Our starting design is a nanobody of 115 residues, set against a bacterial protein annotated as a fatty-acid synthase, possibly just one domain of it.

Here is the target: MDKTNQYRQIVKQVITQYSHLKPSHGNIRLDTIFDEAQDRYGLMQVGWDRGKRVRGNLIYITLSGEKVIVEYDGMDSGITQDLIDNGIPEADIILAFVPQQDSQLSA

And here is the nanobody: QLQLVESGGGLVQAGGSMRLSCAASRNDFLMFMGWHRQAPGKQRELVAKILGDDKTYADSVKGRFTISRDNTKNTVYLQMNSLKVEDTAVYYCAAFSLLYFRSYWGQGTQVTVSS

This is the structural model for those sequences.
Amino acid sequence: MDKTNQYRQIVKQVITQYSHLKPSHGNIRLDTIFDEAQDRYGLMQVGWDRGKRVRGNLIYITLSGEKVIVEYDGMDSGITQDLIDNGIPEADIILAFVPQQDSQLSA
Amino acid sequence: QLQLVESGGGLVQAGGSMRLSCAASRNDFLMFMGWHRQAPGKQRELVAKILGDDKTYADSVKGRFTISRDNTKNTVYLQMNSLKVEDTAVYYCAAFSLLYFRSYWGQGTQVTVSS
Repeated sequence: MDKTNQYRQIVKQVITQYSHLKPSHGNIRLDTIFDEAQDRYGLMQVGWDRGKRVRGNLIYITLSGEKVIVEYDGMDSGITQDLIDNGIPEADIILAFVPQQDSQLSA
Repeated sequence: QLQLVESGGGLVQAGGSMRLSCAASRNDFLMFMGWHRQAPGKQRELVAKILGDDKTYADSVKGRFTISRDNTKNTVYLQMNSLKVEDTAVYYCAAFSLLYFRSYWGQGTQVTVSS
């Protein structure tokens, strides 16, 4: 079984779970953006609330080699724990916003 | 604006239990609610969160802590059982508002576990 392909499915599944949440207010949606050819996976908030534009990146994850790179978690959601719970070992998860020489502090 | 107010912290002996509450001051729909903690000299870490119907826990608290939510009261709870000295920290309620595209944090409540 291809480890990288397994990680792709897990990353898409986790981001998709976030995308199913729907706010009770405003005309806001959550769009998944999955580029499997380049292994770039994202969640975007898009819409309008009372005349104000709402647009932003909520999650951005990439795969490189046999690693899952969390480029951004703007919700402070603890998405690393979601990835672990779905089967990605913590050793294979990299937080890109944490300096690489200090990988023991990954969370 | 939206405020998150924690309550229920304090001093407890190891092996004891404590329940934290976090009330949101408005009836706005919040997509995520959860708890983080920060011990002295440590980075803030996820403790538990609710995402839709899904509950997620840090490995260090699984089986001991339970998160729940009462949507009619805009309140999230953290039931902490079998407390350890290592659980001593300031516990922060956190939420993310999709309407305002931002995180909201409470002021924190101290939990101190004595041996």

Numbering is sequential along each chain, with no antibody scheme. Every structure and every effect you will see comes from computational prediction, not measurement.

In CDR2, the binder's Lys49 forms a salt bridge with target Asp82 and hydrogen bonds to Tyr18 and the Ser77 backbone. Nearby, binder Met31 and Leu51 rest on target Leu21, while binder Phe32 and Phe96 meet target Met75. CDR3 also reaches the target's loop from Pro23 to His25, its strand residues Gln45 and Leu58, and its Asp76.

We compare each design with the best so far, which we call the parent.

## Design 1: M31A+S103R

The M31A+S103R variant, modelled with the target, looks like a much weaker binder. In the parent, Met31 touches target Leu21 and Ser103 hydrogen bonds to target Asp76. The variant has no reliable pose. Arginine may be too long here despite its complementary charge, but this design cannot separate the two changes.

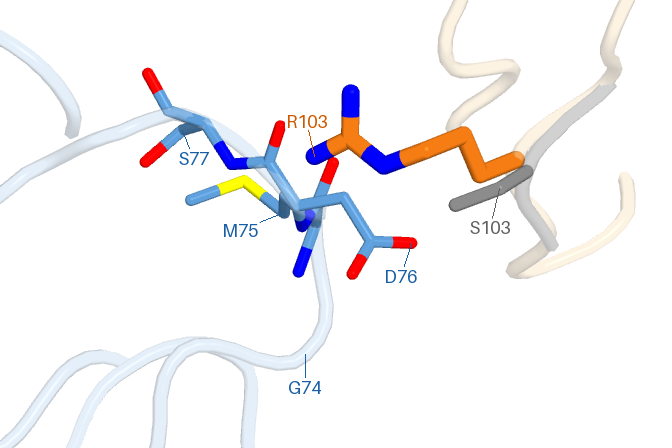
S103R, overlaid on the parent's pose near target Met75 and Asp76, with the old side chain gray, the new one orange and target residues blue. These views use one predicted model apiece and draw its polar contacts as dashes; the text counts only contacts that most of the models share.

## Design 2: L51E+F101Y

The L51E+F101Y change is predicted to hurt binding badly. Binder Leu51 normally lies against target Tyr18 and Leu21, and binder Phe101 against target Gln45, Gly56 and Leu58. Burying either a carboxylate or an extra hydroxyl could be costly, though the new placement is too uncertain to tell.

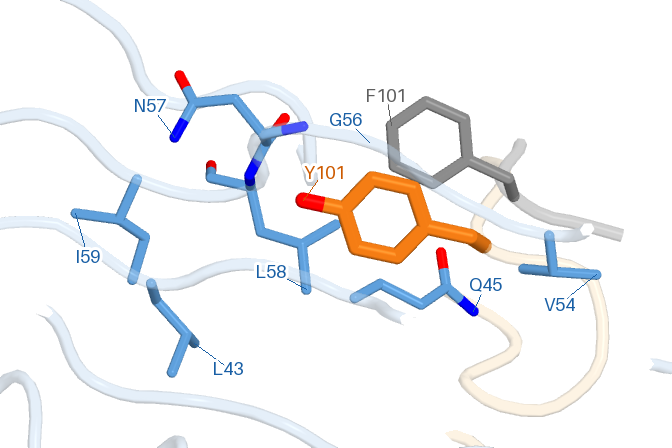
F101Y, overlaid on the parent's pose, with target Gln45, Gly56 and Leu58.

## Design 3: L51S+Y57N

Applied to this binder, L51S+Y57N is predicted to be highly detrimental. No dependable complex emerges. Serine probably cannot cover target Tyr18 and Leu21 as leucine does. Binder Tyr57 only grazes target Gln81, but its loss may matter too.

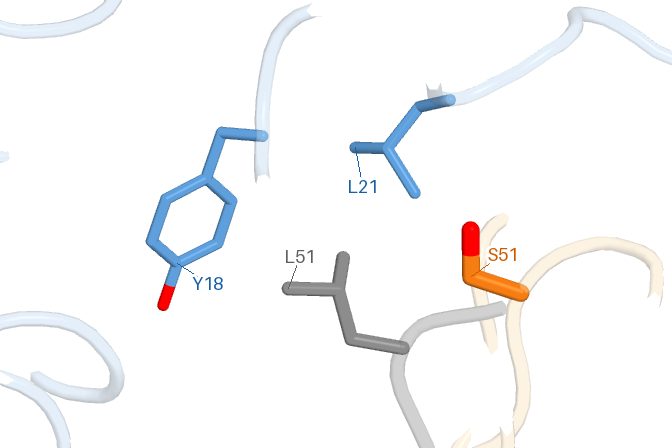
L51S beside target Tyr18 and Leu21.

## Design 4: F32I+L99I

Let's talk about F32I+L99I. It leaves predicted binding about the same. Binder residue 32 keeps target Met75 and adds Tyr18, while residue 99 keeps target His25 and adds Asp49. These hydrophobic swaps seem tolerated, but the parent stays.

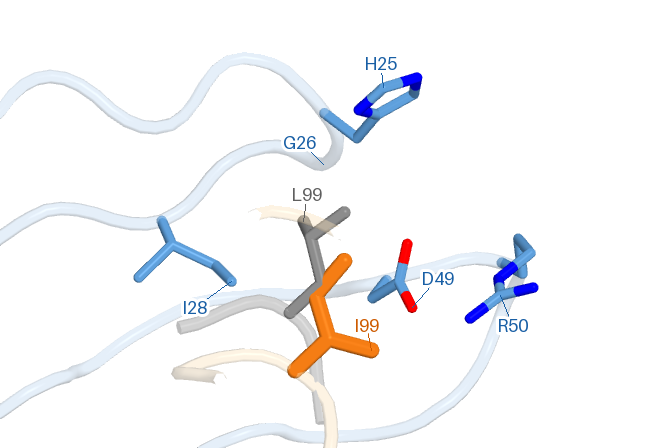
L99I near target His25 and Asp49.

## Design 5: L51Y

Modelled in complex, the L51Y variant appears far weaker. Leucine's fit against target Tyr18 and Leu21 gives way to an unresolved pose. Because this change comes alone, we can attribute the loss to position 51, where a rigid, polar-tipped ring presumably fits poorly.

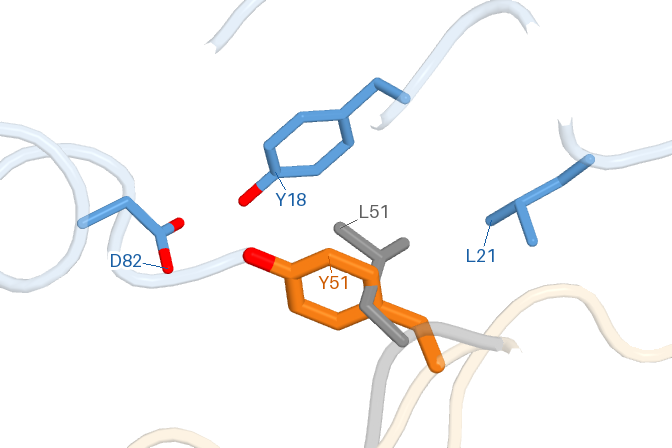
L51Y, overlaid on the parent's pose, with target Tyr18, Leu21 and Asp82.

## Design 6: D28V

The D28V change sharply reduces predicted binding. Binder Asp28 has no consistent target partner, and the variant cannot be placed with confidence, so contacts do not explain this. Perhaps the aspartate helps shape CDR1.

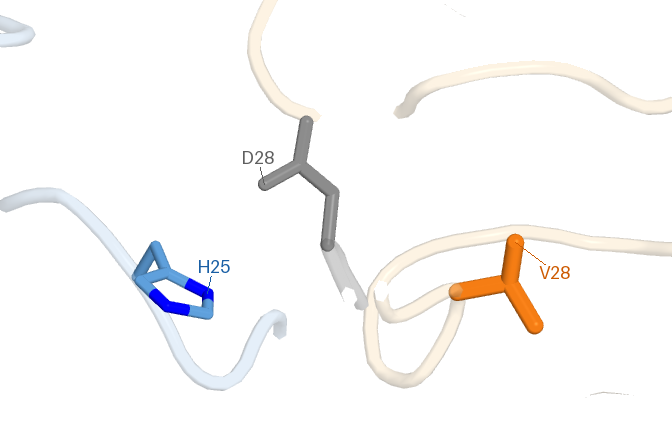
D28V, overlaid on the parent's pose, with target His25.

## Design 7: D54H+L98K

On this parent, D54H+L98K is expected to be neutral. Binder residue 54 skims target Gln17 either way. Residue 98 trades packing on target Pro23 and a backbone hydrogen bond to Gln45 for a hydrogen bond to Ser24. With some packing shifts elsewhere, gains and losses apparently cancel.

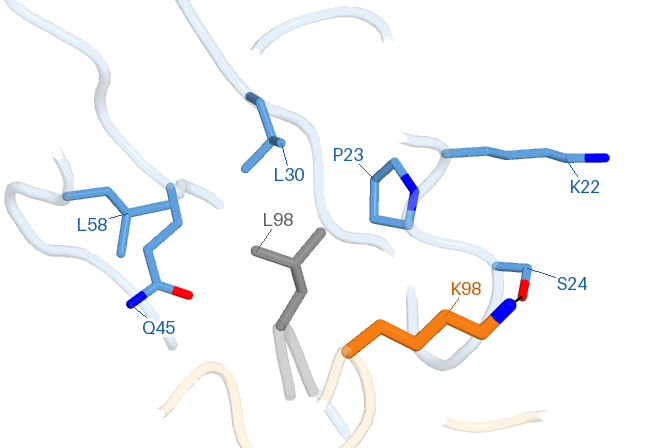
L98K among target Pro23, Ser24 and Gln45.

## Design 8: K49R+S103Y

Now take K49R+S103Y. Predicted binding falls steeply. In the parent, Lys49 links target Tyr18, Ser77 and Asp82, and Ser103 bonds to target Asp76. No trustworthy pose remains. Arginine keeps the charge, but either larger side chain might disrupt these polar contacts.

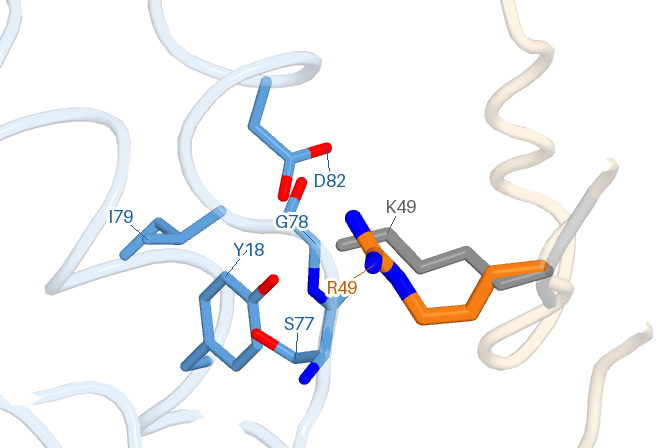
K49R, overlaid on the parent's pose, with target Tyr18, Ser77 and Asp82.

## Design 9: L99D

The modelled L99D variant seems no different as a binder. Leucine's packing against target His25 becomes a hydrogen bond, and the backbone of binder Tyr57 gains one to target Gln81. It looks like an even trade, so we keep the parent.

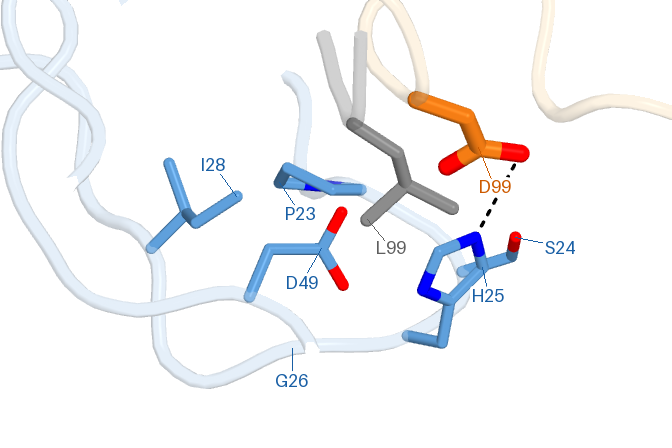
L99D beside target Ser24 and His25.

## Design 10: F32R+F96Q

The F32R+F96Q change is computed to damage binding severely. Both parent phenylalanines contact target Met75, and Phe96 also reaches target Leu58. Methionine sits well against aromatic rings, so polar replacements plausibly spoil this patch, although the variant's pose is unreliable.

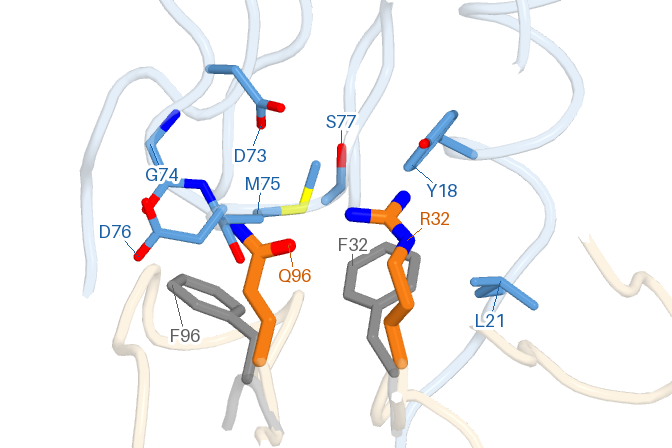
F32R+F96Q, overlaid on the parent's pose, around target Tyr18 and Met75.

## Design 11: F29D+D54R

Applied to the starting design, F29D+D54R is predicted to benefit binding. Where Phe29 simply leans on target Ser24, Asp29 hydrogen bonds to its side chain and backbone and touches the neighboring Pro23 and His25. Binder Leu99 shifts from target His25 to Asp49, while binder residue 54 still only brushes target Gln17. The new bonds are a plausible explanation, but neither change is isolated. We carry both forward in the new parent.

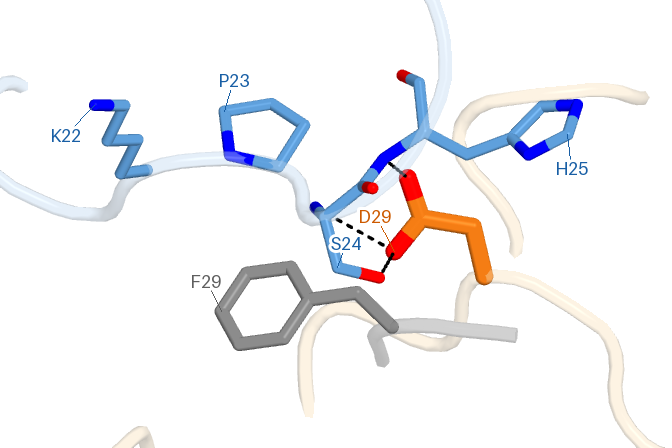
F29D beside target Pro23, Ser24 and His25.

## Design 12: G52S+F101S

Consider G52S+F101S. It makes little difference to predicted binding. Binder residue 52 stays at the edge of target Leu21. Residue 101 gives up packing along target Gly56, Asn57 and Leu58, and a hydrogen bond to Gln45 may compensate.

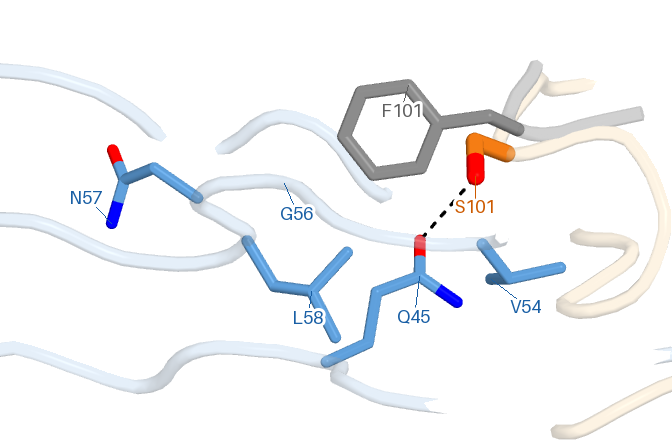
F101S with target Gln45, Gly56, Asn57 and Leu58.

## Design 13: T56Q+F96S

The T56Q+F96S variant is modelled as a far weaker binder. The parent's Thr56 rests on target Gln81, and its Phe96 on target Leu58, Gly74 and Met75. Removing the ring could leave a cavity, but with paired changes and an uncertain pose, that is conjecture.

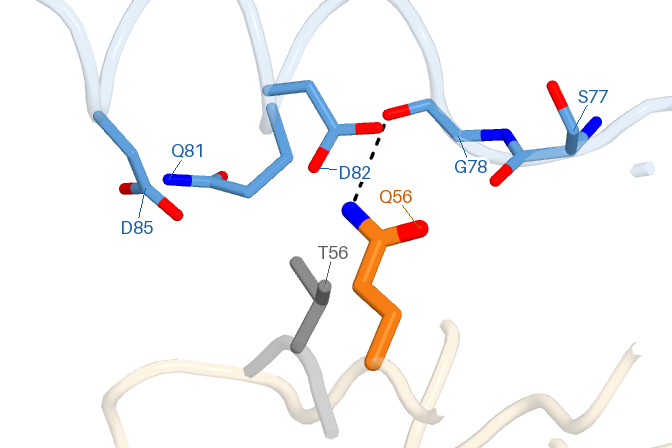
T56Q near target Gln81 and Asp82.

## Design 14: D29T+T56S

The D29T+T56S change is expected to hurt binding greatly. Threonine may not reproduce Asp29's bonds to target Ser24, and serine offers target Gln81 less surface than Thr56 does. We have no convincing pose to check either idea against.

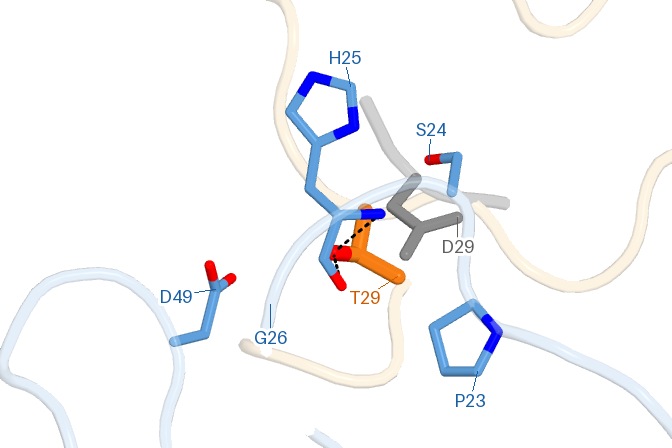
D29T beside target Pro23, Ser24 and His25.

## Design 15: F101I

On this parent, F101I is predicted to be neutral. Phenylalanine lies along target Gly56, Asn57 and Leu58, whereas isoleucine settles on target Gln45. The ring seems dispensable, but the parent stands.

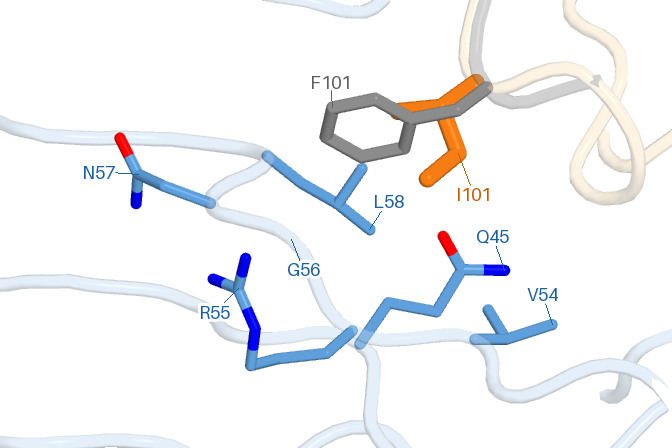
F101I with target Gln45, Gly56, Asn57 and Leu58.

## Design 16: G52D+S103Q

Let's turn to G52D+S103Q. It weakens predicted binding. Binder Asp52 makes fuller contact with target Leu21 than glycine does, but Gln103 loses serine's hydrogen bonds to target Asp76 and the Met75 backbone. Either those losses or a charge beside leucine could be responsible.

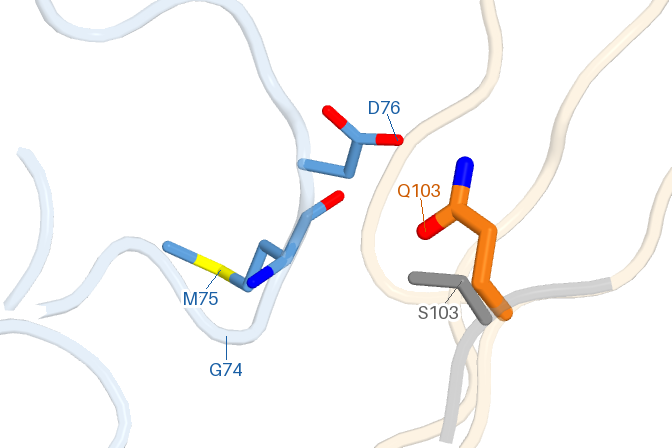
S103Q near target Gly74, Met75 and Asp76.

## Design 17: M31A+L99D

The M31A+L99D variant, modelled with the target, looks like a much stronger binder, and becomes the parent. Ala31 still touches target Leu21. Binder residue 99 leaves target Asp49 and hydrogen bonds to target Ser24, His25 and, through its own backbone, Arg50.

The interface also adjusts. Binder Leu98 pairs backbones with target Ser24 and binder Gln43 reaches target Val98, while binder Asp29 loses its bond to that serine's backbone. L99D alone is neutral in design 9, and M31A is part of the steep loss in design 1, so the benefit probably depends on the surrounding changes.

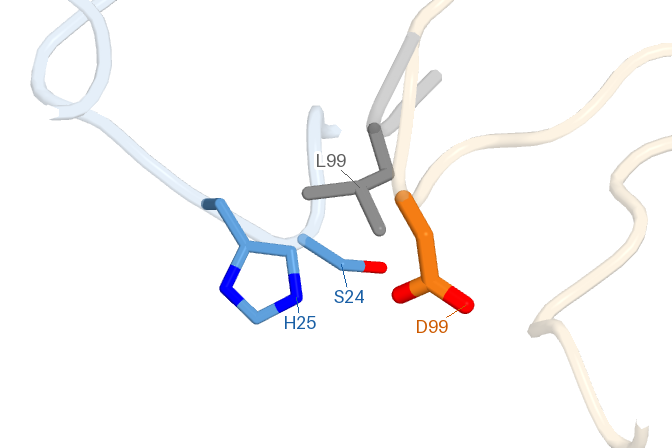
L99D beside target Ser24 and His25, with the previous parent overlaid on the new pose.

## Design 18: D99H

The D99H change lowers predicted binding. Histidine still hydrogen bonds to target His25 and Arg50, but loses Ser24. A compact, negatively charged acceptor may suit this loop better.

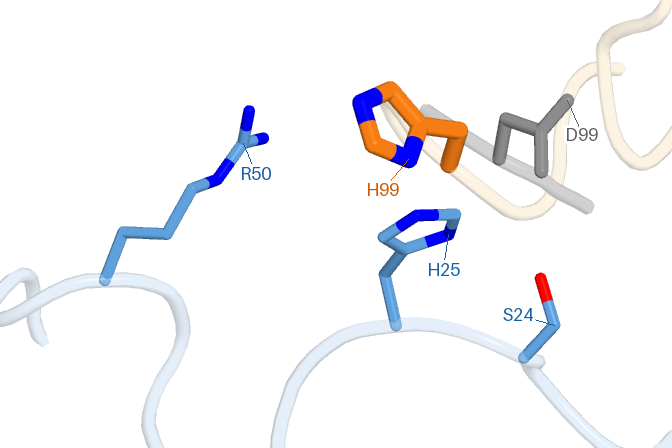
D99H among target Ser24, His25 and Arg50.

## Design 19: F101I

Applied to the current parent, F101I is predicted to be beneficial, and we keep it. Residue 101 retains target Pro23 and Leu58 and exchanges Leu30 for Gln45, while binder Leu98 gains packing on target Lys22 and Pro23. The same change is neutral in design 15, so perhaps the smaller side chain helps only once CDR3 has rearranged.

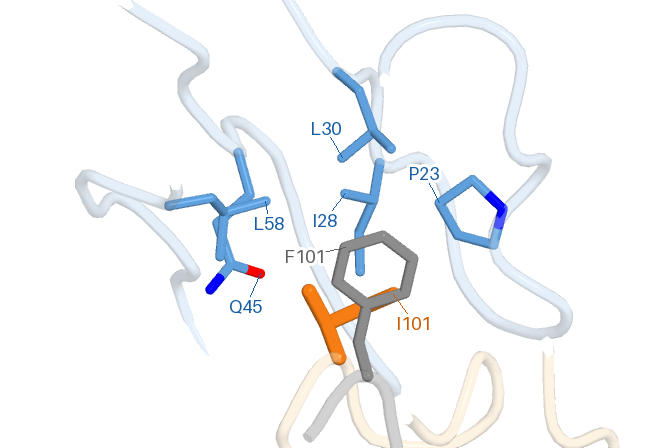
F101I among target Pro23, Leu30, Gln45 and Leu58.

## What the target asks for

The best design in the series carries F29D+M31A+D54R+L99D+F101I. Its interface is confidently modelled, and it is predicted to bind far better than the start.

Its sequence is: QLQLVESGGGLVQAGGSMRLSCAASRNDDLAFMGWHRQAPGKQRELVAKILGDRKTYADSVKGRFTISRDNTKNTVYLQMNSLKVEDTAVYYCAAFSLDYIRSYWGQGTQVTVSS

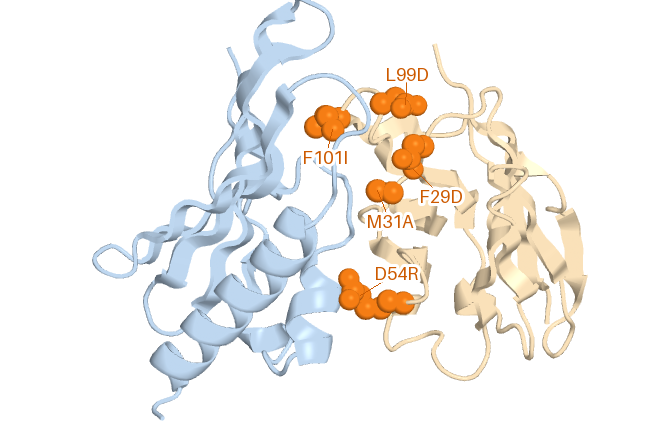
The whole complex, with the target pale blue, the binder pale orange and the side chains changed by F29D+M31A+D54R+L99D+F101I as orange spheres.

So what do the predictions favor? At the target's Ser24 loop, they favor short hydrogen bond acceptors, the aspartates at binder positions 29 and 99, in the company of Ala31 and Arg54. Around target Met75, they favor hydrophobic side chains: phenylalanine at binder position 96, and phenylalanine or possibly isoleucine at 32. Position 101 can be smaller than a ring, with isoleucine preferred to phenylalanine in the best design.

That design also retains the binder's polar anchors: Lys49 with target Tyr18, Ser77 and Asp82, Lys62 with target Asp85, and Ser103 and Trp105 with target Asp76.

The predictions argue most directly against tyrosine at binder position 51 and valine at 28. From paired changes, they also caution against polar replacements at 32, 51 and 96, larger residues at 49 and 103, and replacing Thr56. Throughout, they favor judging a change together with its neighbors, since one that is neutral on one parent can help on another.